Client: The target is a DUF4142 domain-containing protein from Paracoccaceae, possibly just one domain of it: MIRKVTCAVFLGLSSILAGCGEPTEPSFAMKNEIVELDLHSLVRGQSNELLSMTEALQKNASRSFSSPRKLSETLEESIVQMDQIHMNLPTLLADQDVEIAAMRQAVADKTTSKSLLKARYEAMRAYRTALIQSLDSSAGRTSQTLRALQASERPDLMPLMQDAKILSRDLNAARTMIQMQM

The starting design is a 73-residue minibinder: MDRRIRRLEKVLDRIEKDLASGDRYRDRKKIEFFLIYARELIESLIAEGVDVSEYRRRYRRLRAEFRRQVARE

Predicted structure:
């Protein structure tokens, strides 16, 4: 029964407030989760930060990797961001599927309309499509950076090629995960 | 390399935790997606020559347990 208290892994979703016990800045959060984490907005924000970071990789590459320290830092930050996206994505996609299933049941029970279900389904697909497009853009920038690293043949940058390969694979895996549910 | 192993460990830990949960439908969908991700991580590491035999065995045990829970329902 000890396991039943794990409630706050991902969200500020209102189910259980006990999970935020720490600093207790919780005066407002305890009051019914008014500050809820919106996982949709969180993941979109993460993907947008990734776009900025992979743009910075591209710029460094276009300047012949004039800042190897910045390259290393940005690659590491990007990989950490992908870590977060990968840990959030399964929950995000599952929550969307559950919502659609619940609306299908409500249509069958005649407590909502087919047009409302269609609108929510299409909003979900638009969100997933936009997220895929964002990840694809970051993947393209990462691939260009990796190719430039390979072409540079600079021994001091070779360790960073592994990080670029990791980032590229993380981006493709996230896209694939979303596409499998389209 | 070490980073991707840590990530794989976290994913497998999450699958195991979710398999112990009581919310079948919501947890089933989440577990399915985490199993897909674990498989992709394992395959990627194998393709690069990394020895992940221990993690692959754990993945298979967790997948089998998941399938048993689905079959009982």
């Amino acid at each position: 029964m000890i396991r039943k208290v794990t409630c706050a892994v991902f969200l500020g979703l209102s189910s259980i407030l006990a999970g935020c016990g720490e600093p207790t800045e919780p005066s407002f959060a305890m009051k019914n989760e008014i500050v809820e984490l919106d996982l949709h907005s969180l993941v979109r924000g993460q993907s947008n930060e990734l776009l900025s970071m992979t743009e910075a990789l591209q710029k460094n590459a276009s300047r012949s990797f004039s800042s190897p320290r910045k390259l290393s830092e940005t690659l590491e930050e990007s990989i950490v961001q992908m870590d977060q996206i990968h840990m959030n994505l399964p929950t995000l996609l599952a929550d969307q599927d559950v919502e659609i299933a619940a609306m299908r049941q409500a249509v069958a029970d005649k407590t909502t309309s087919k047009s409302l279900l269609k609108a929510r389904y299409e909003a979900m697909r638009a969100y997933r499509t936009a997220l895929i497009q964002s990840l694809d853009s970051s993947a393209g920038r990462t691939s260009q950076t990796l190719r430039a690293l390979q072409a540079s043949e600079r021994p001091d940058l070779m360790p960073l090629m592994q990080d670029a390969k990791i980032l590229s694979r993380d981006l493709n895996a996230a896209r694939t995960m979303i596409q499998m549910q389209m | 390399m070490d980073r991707r192993i840590r990530r794989l460990e976290k994913v497998l830990d999450r699958i195991e935790k979710d398999l112990a949960s009581g919310d079948r439908y919501r947890d089933r969908k989440k577990i399915e997606f985490f199993l897909i991700y674990a498989r992709e991580l394992i395959e990627s590491l194998i393709a690069e020559g990394v020895d992940v035999s221990e993690y692959r065995r754990r993945y298979r045990r967790l997948r089998a347990e998941f399938r048993r829970q689905v079959a009982r329902e």

How does it sit on the target?

Consultant: The prediction finds no reliable placement for it. Every structure and binding effect we discuss is computed, not measured. Each trial alters the template, meaning the best design so far.

Client: Trial 1 is R7→H + K17→A in the binder's first helix, plus Y37→F in its second, with no established contacts beforehand. Is that likely to strengthen binding?

Consultant: Yes, likely, and this becomes the template. A pose emerges, with H7 against the target's D83 and M87, and F37 among its H86, P90, A173, A174 and M177. A17 makes no lasting contact. That largely nonpolar patch may suit a ring without tyrosine's hydroxyl, though no single substitution can be credited.

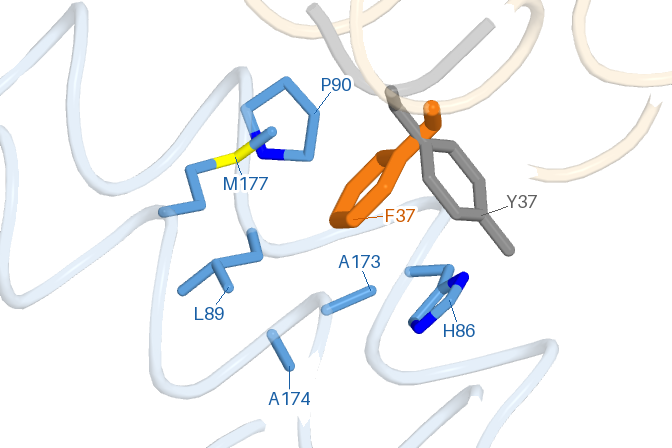
Y37→F beside target H86, P90, A173, A174 and M177, with the old side chain gray, the new one orange and target residues blue. Dashes in these pictures mark polar contacts in a single prediction; a bond that most other predictions lack is treated as absent in the text.

Client: Trial 2 is F34→Y + I36→Q. F34 rests on the target's M87 and P90, and I36 on its M177. Should I prioritize this variant?

Consultant: No, predicted binding falls sharply, and the pose becomes uncertain. Both substitutions bring polar groups to nonpolar contacts, where shedding water may cost more than it returns.

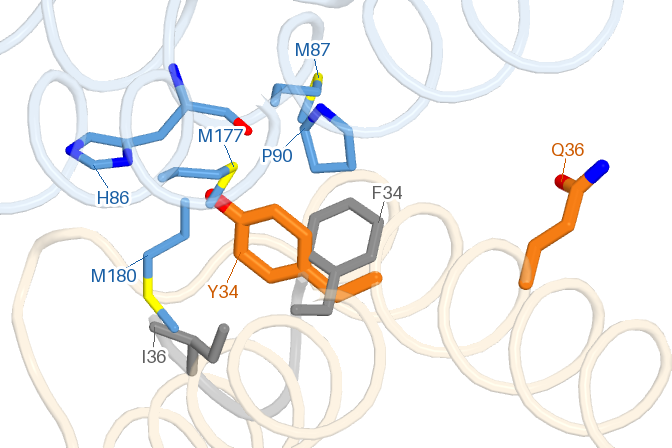
F34→Y + I36→Q with target H86, M87, P90, M177 and M180.

Client: Trial 3 is V11→Q + F37→L + E40→K. V11 grazes the target's M87, E40 grazes its A173, and F37 occupies the patch around P90 and M177. What is the expected affinity change?

Consultant: A large decrease, with no dependable placement. Leucine may be unable to span what the ring covers, but the other two substitutions could contribute.

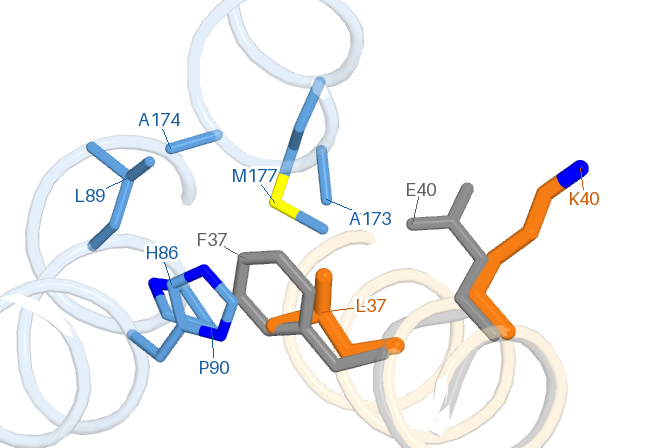
F37→L + E40→K overlaid on the template's pose, near target H86, P90, A173 and M177.

Client: Trial 4 is Y25→L + F33→W. Y25 lies against the target's V98 and A101, and F33 against its P90, L93, M177 and Q181. Is this bad news for binding?

Consultant: Yes, the prediction is weaker and the pose unsettled. Tryptophan could be too bulky between those target residues, or leucine could cover V98 less well.

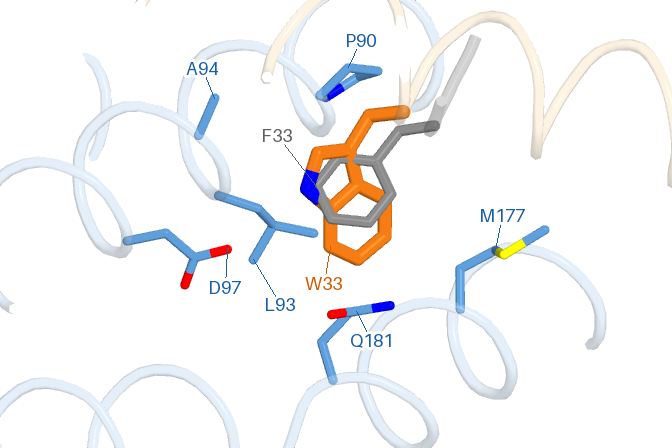
F33→W with target P90, L93, M177 and Q181.

Client: Trial 5 is R3→L alone. R3 forms a salt bridge with the target's E76 and leans on its I79. Is binding enhanced?

Consultant: No, it is predicted to be greatly diminished, with no trustworthy pose. Leucine offers a nonpolar surface but cannot pair with glutamate, so arginine's charge and reach probably help secure this end of the binder.

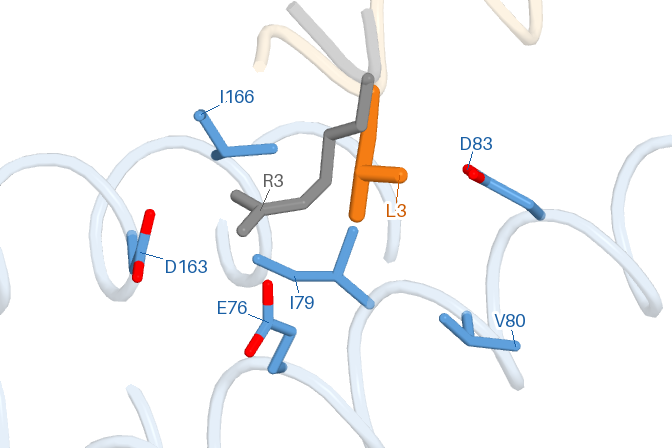
R3→L overlaid on the template's pose, near target E76, I79 and D83.

Client: Trial 6 is R3→N + F34→M + F37→N. These residues hold, respectively, the target's E76 and I79, its M87 and P90, and the patch running from H86 to M177. Is this likely to strengthen binding?

Consultant: No, it probably weakens it greatly, and no clear pose remains. A positive charge and two aromatic rings disappear together, so the blame cannot be divided. Short, polar asparagine seems a poor substitute at either 3 or 37.

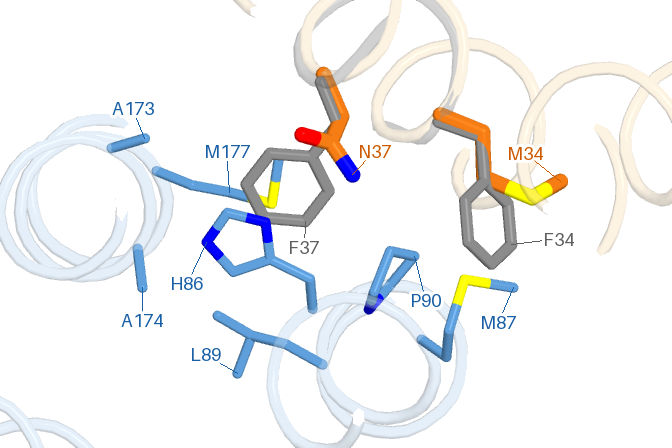
F37→N + F34→M overlaid on the template's pose, near target H86, M87, P90 and M177.

Client: Trial 7 is H7→Q + V11→W. H7 sits against the target's D83 and M87, while V11 only brushes M87. Should I prioritize it?

Consultant: No particular reason; predicted binding is about the same, and the template stays. Q7 lightly touches the target's D83, H86 and M87, and W11 settles on H86. The pose shifts: binder R4 moves from target I166 to R169, and binder K29 and K30 gain target V98 and A94. Binder R14 leaves target M87, and R26 loses its salt bridge to target D95. Gains and losses may simply cancel.

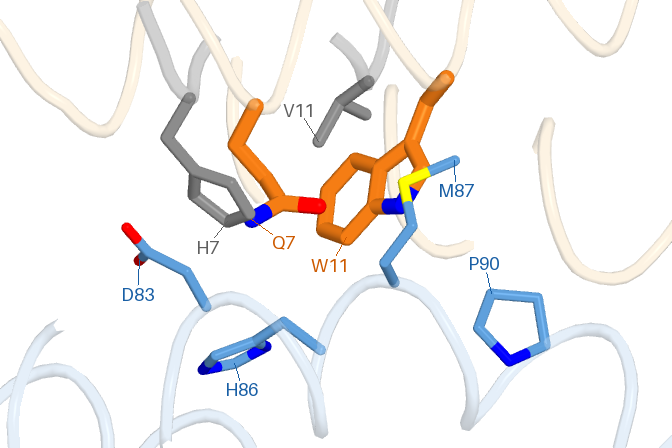
H7→Q + V11→W with target D83, H86, M87 and P90.

Client: Trial 8 is F33→W + E40→K + E48→D. F33 contacts the target's P90, L93, M177 and Q181, and E40 skims its A173. E48 hydrogen-bonds to target Q162 and forms a salt bridge with R169. What affinity change is expected?

Consultant: A large decrease, leaving the placement in doubt. F33→W and E40→K have each appeared in another weaker variant, which makes them suspects, but neither has been tried alone.

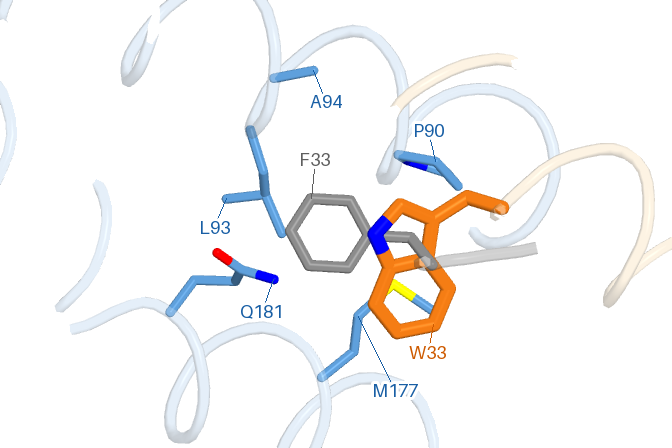
F33→W with target P90, L93, A94, M177 and Q181.

Client: Trial 9 is R14→I + K30→L + L41→H. R14 lies on the target's M87, K30 on its P90 and T91, and L41 has no regular target contact. Is this bad news?

Consultant: Yes, predicted binding drops steeply and no reliable pose is found. The contacts don't identify the cause. Histidine at 41 might disturb the binder's own packing, but that is conjecture.

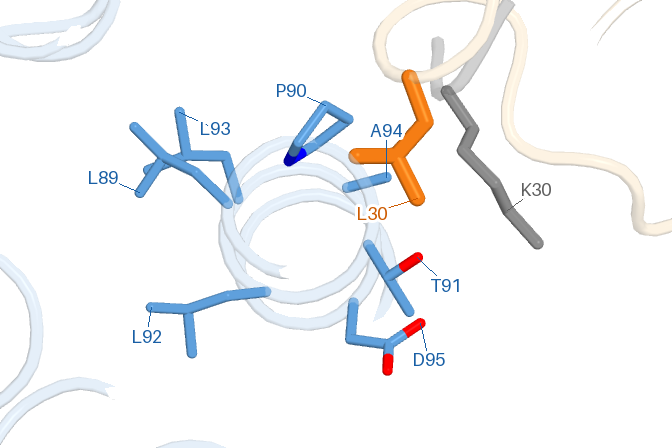
K30→L overlaid on the template's pose, near target P90, T91 and A94.

Client: Trial 10 is V11→I + R14→Q. V11 just reaches the target's M87, and R14 rests against it. Is binding enhanced?

Consultant: Yes, greatly enhanced in the prediction, and both carry into the new template. I11 and Q14 each touch M87 only lightly, so the contacts don't explain the gain. Better packing within the binder, or one less positive charge on an arginine-rich helix, might be involved.

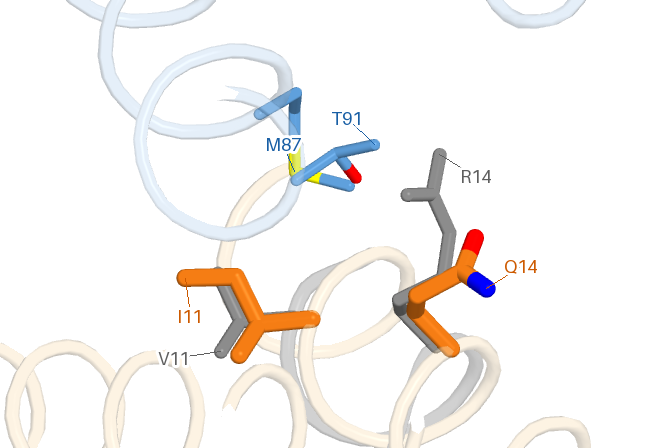
R14→Q + V11→I with target M87 and T91.

Client: Trial 11 is Y25→W + F34→K. Y25 meets the target's V98, and F34 covers its M87 and P90. Is this likely to strengthen binding?

Consultant: No, it probably weakens it a great deal, and the pose is no longer dependable. Lysine would put a charge on a nonpolar surface. Tyrosine, methionine and lysine at 34 all appear in much weaker variants, suggesting a preference for phenylalanine, although each came with other substitutions.

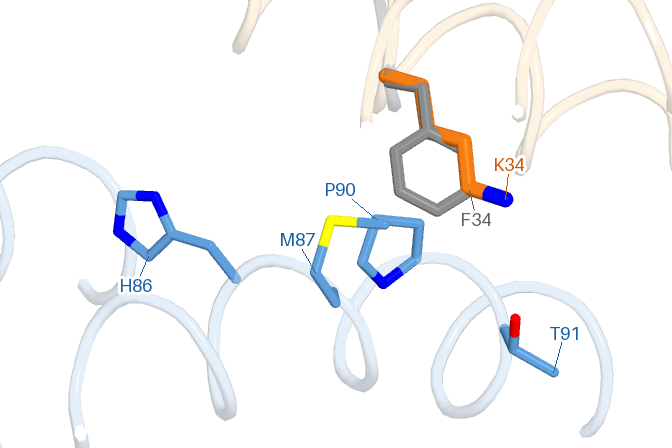
F34→K overlaid on the template's pose, near target H86, M87, P90 and T91.

Client: Trial 12 is I36→A alone, where I36 presses against the target's M177. Should I prioritize it?

Consultant: No, computed binding falls sharply. A pose survives, but A36 hardly reaches M177. Together with the earlier glutamine variant, this suggests the position needs both bulk and nonpolar character.

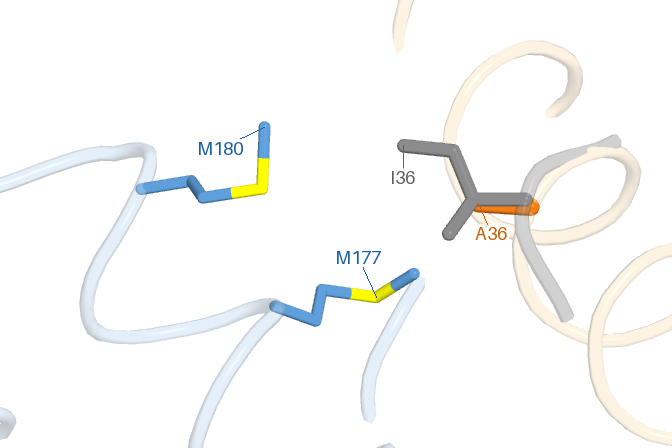
I36→A with target M177 and M180.

Client: Trial 13 is E48→D alone. E48 has a hydrogen bond to the target's Q162 and a salt bridge to its R169. What is the expected affinity change?

Consultant: An increase, and D48 joins the template. It keeps both interactions, so the contacts alone don't account for the difference; a shorter side chain may give up less freedom in making them. This also suggests that trial 8 suffered from its other substitutions.

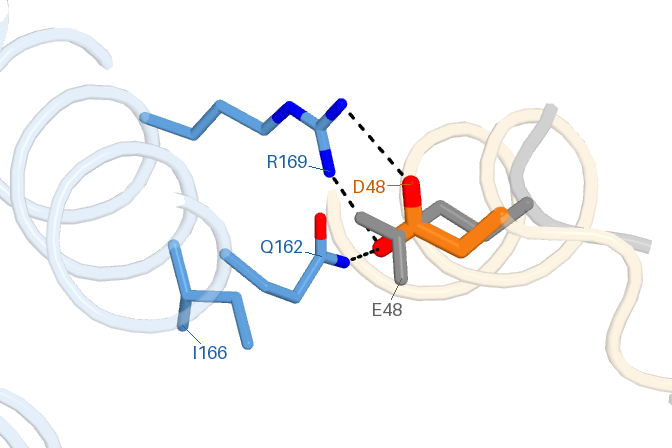
E48→D with target Q162, I166 and R169.

Client: Trial 14 is R3→L + H7→N. In this template R3 lies along the target's I79, and H7 against its D83 and M87. Is this bad news?

Consultant: Yes, predicted binding is much weaker, with no convincing placement. R3→L was damaging alone on an earlier template and may be enough to explain this, so we learn little about asparagine at 7.

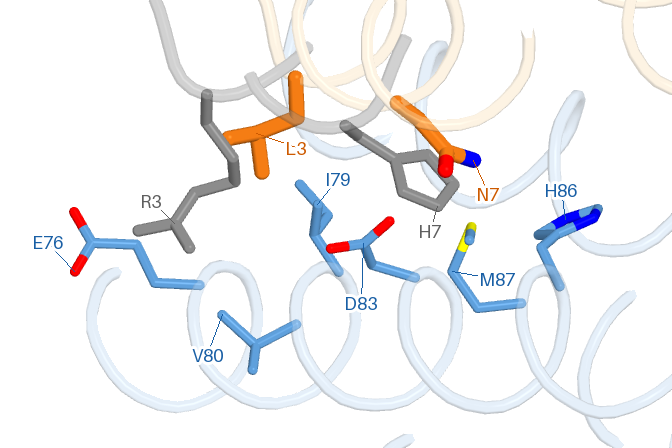
R3→L + H7→N overlaid on the template's pose, near target E76, I79, D83 and M87.

Client: Trial 15 is K10→R + F33→N + A47→E. K10 rests on the target's M87, F33 contacts its P90, L93, A94, M177 and Q181, and A47 has no consistent partner. Is binding enhanced?

Consultant: Yes, it is predicted to be, and all three enter the template. R10 stays on M87, and E47 adds a salt bridge to target R169. N33 still lies against P90 and M177, and hydrogen-bonds to Q181 and the backbone of P90, while binder K30 loses its P90 contact. A small amide may suit this partly polar spot better than a large ring, though the new salt bridge could equally explain the gain.

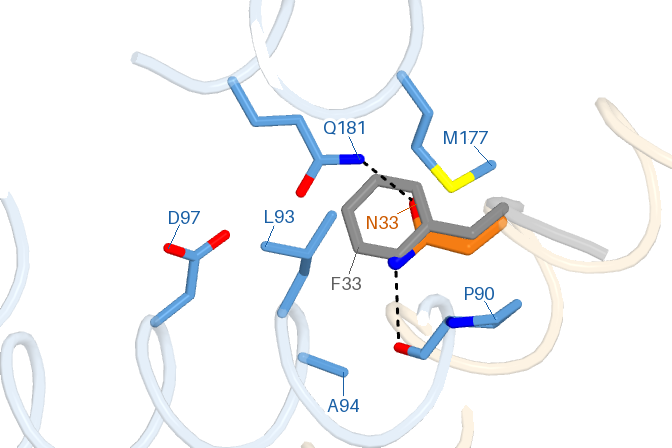
F33→N with target P90, L93, M177 and Q181.

Client: Trial 16 is K30→A, where K30 leans on the target's T91. Is it likely to strengthen binding?

Consultant: No, it is probably neutral, so the template keeps K30. A30 brushes the target's P90, T91 and A94, and binder F37 loses contact with target L89. The lysine's length and charge appear to add little here.

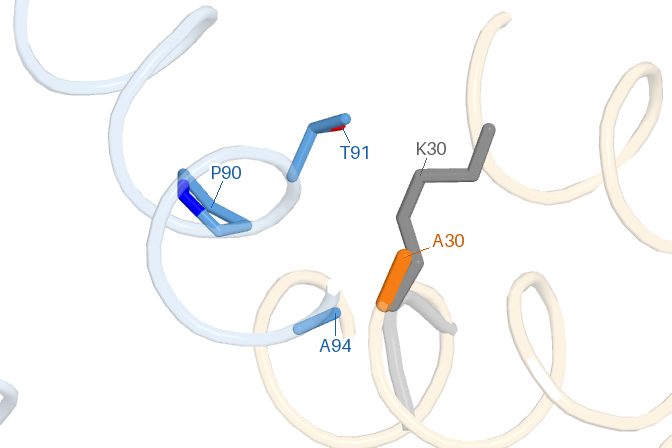
K30→A with target P90, T91 and A94.

Client: Which design is best overall?

Consultant: The template from trial 15, with a confident modelled interface and far better predicted binding than the start. It carries R7→H + K10→R + V11→I + R14→Q + K17→A + F33→N + Y37→F + A47→E + E48→D.

Its sequence is: MDRRIRHLERILDQIEADLASGDRYRDRKKIENFLIFARELIESLIEDGVDVSEYRRRYRRLRAEFRRQVARE

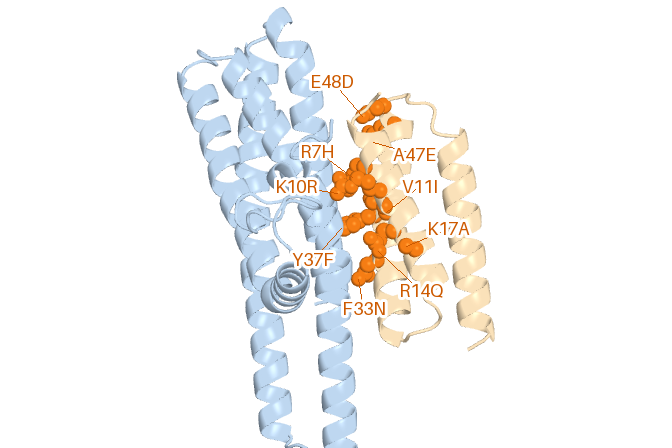
The whole final complex, with the target pale blue, the binder pale orange and side chains that differ from the start as orange spheres.

Client: What does this target want from a binder?

Consultant: The predictions favor a nonpolar center on the binder's second helix: F34 on the target's M87 and P90, I36 on its M177, and F37 across its H86, L89, P90, A173, A174 and M177. Beside these, a small hydrogen-bonding residue, N33, suits the target's P90 backbone and Q181.

Around that center they favor complementary charges: binder R3 at target E76, R26 at D95, K29 at D97, and E47 and D48 at R169, which binder S44 also hydrogen-bonds. Binder H7 and R10 cover target M87, Y25 covers V98, and the I11 and Q14 pair is worth keeping. Position 30 tolerates alanine.

The clearest things to avoid are leucine at 3 and alanine at 36, each predicted to be costly alone. On weaker evidence from combined substitutions, avoid replacing F34 or F37, and avoid tryptophan at 33 and lysine at 40.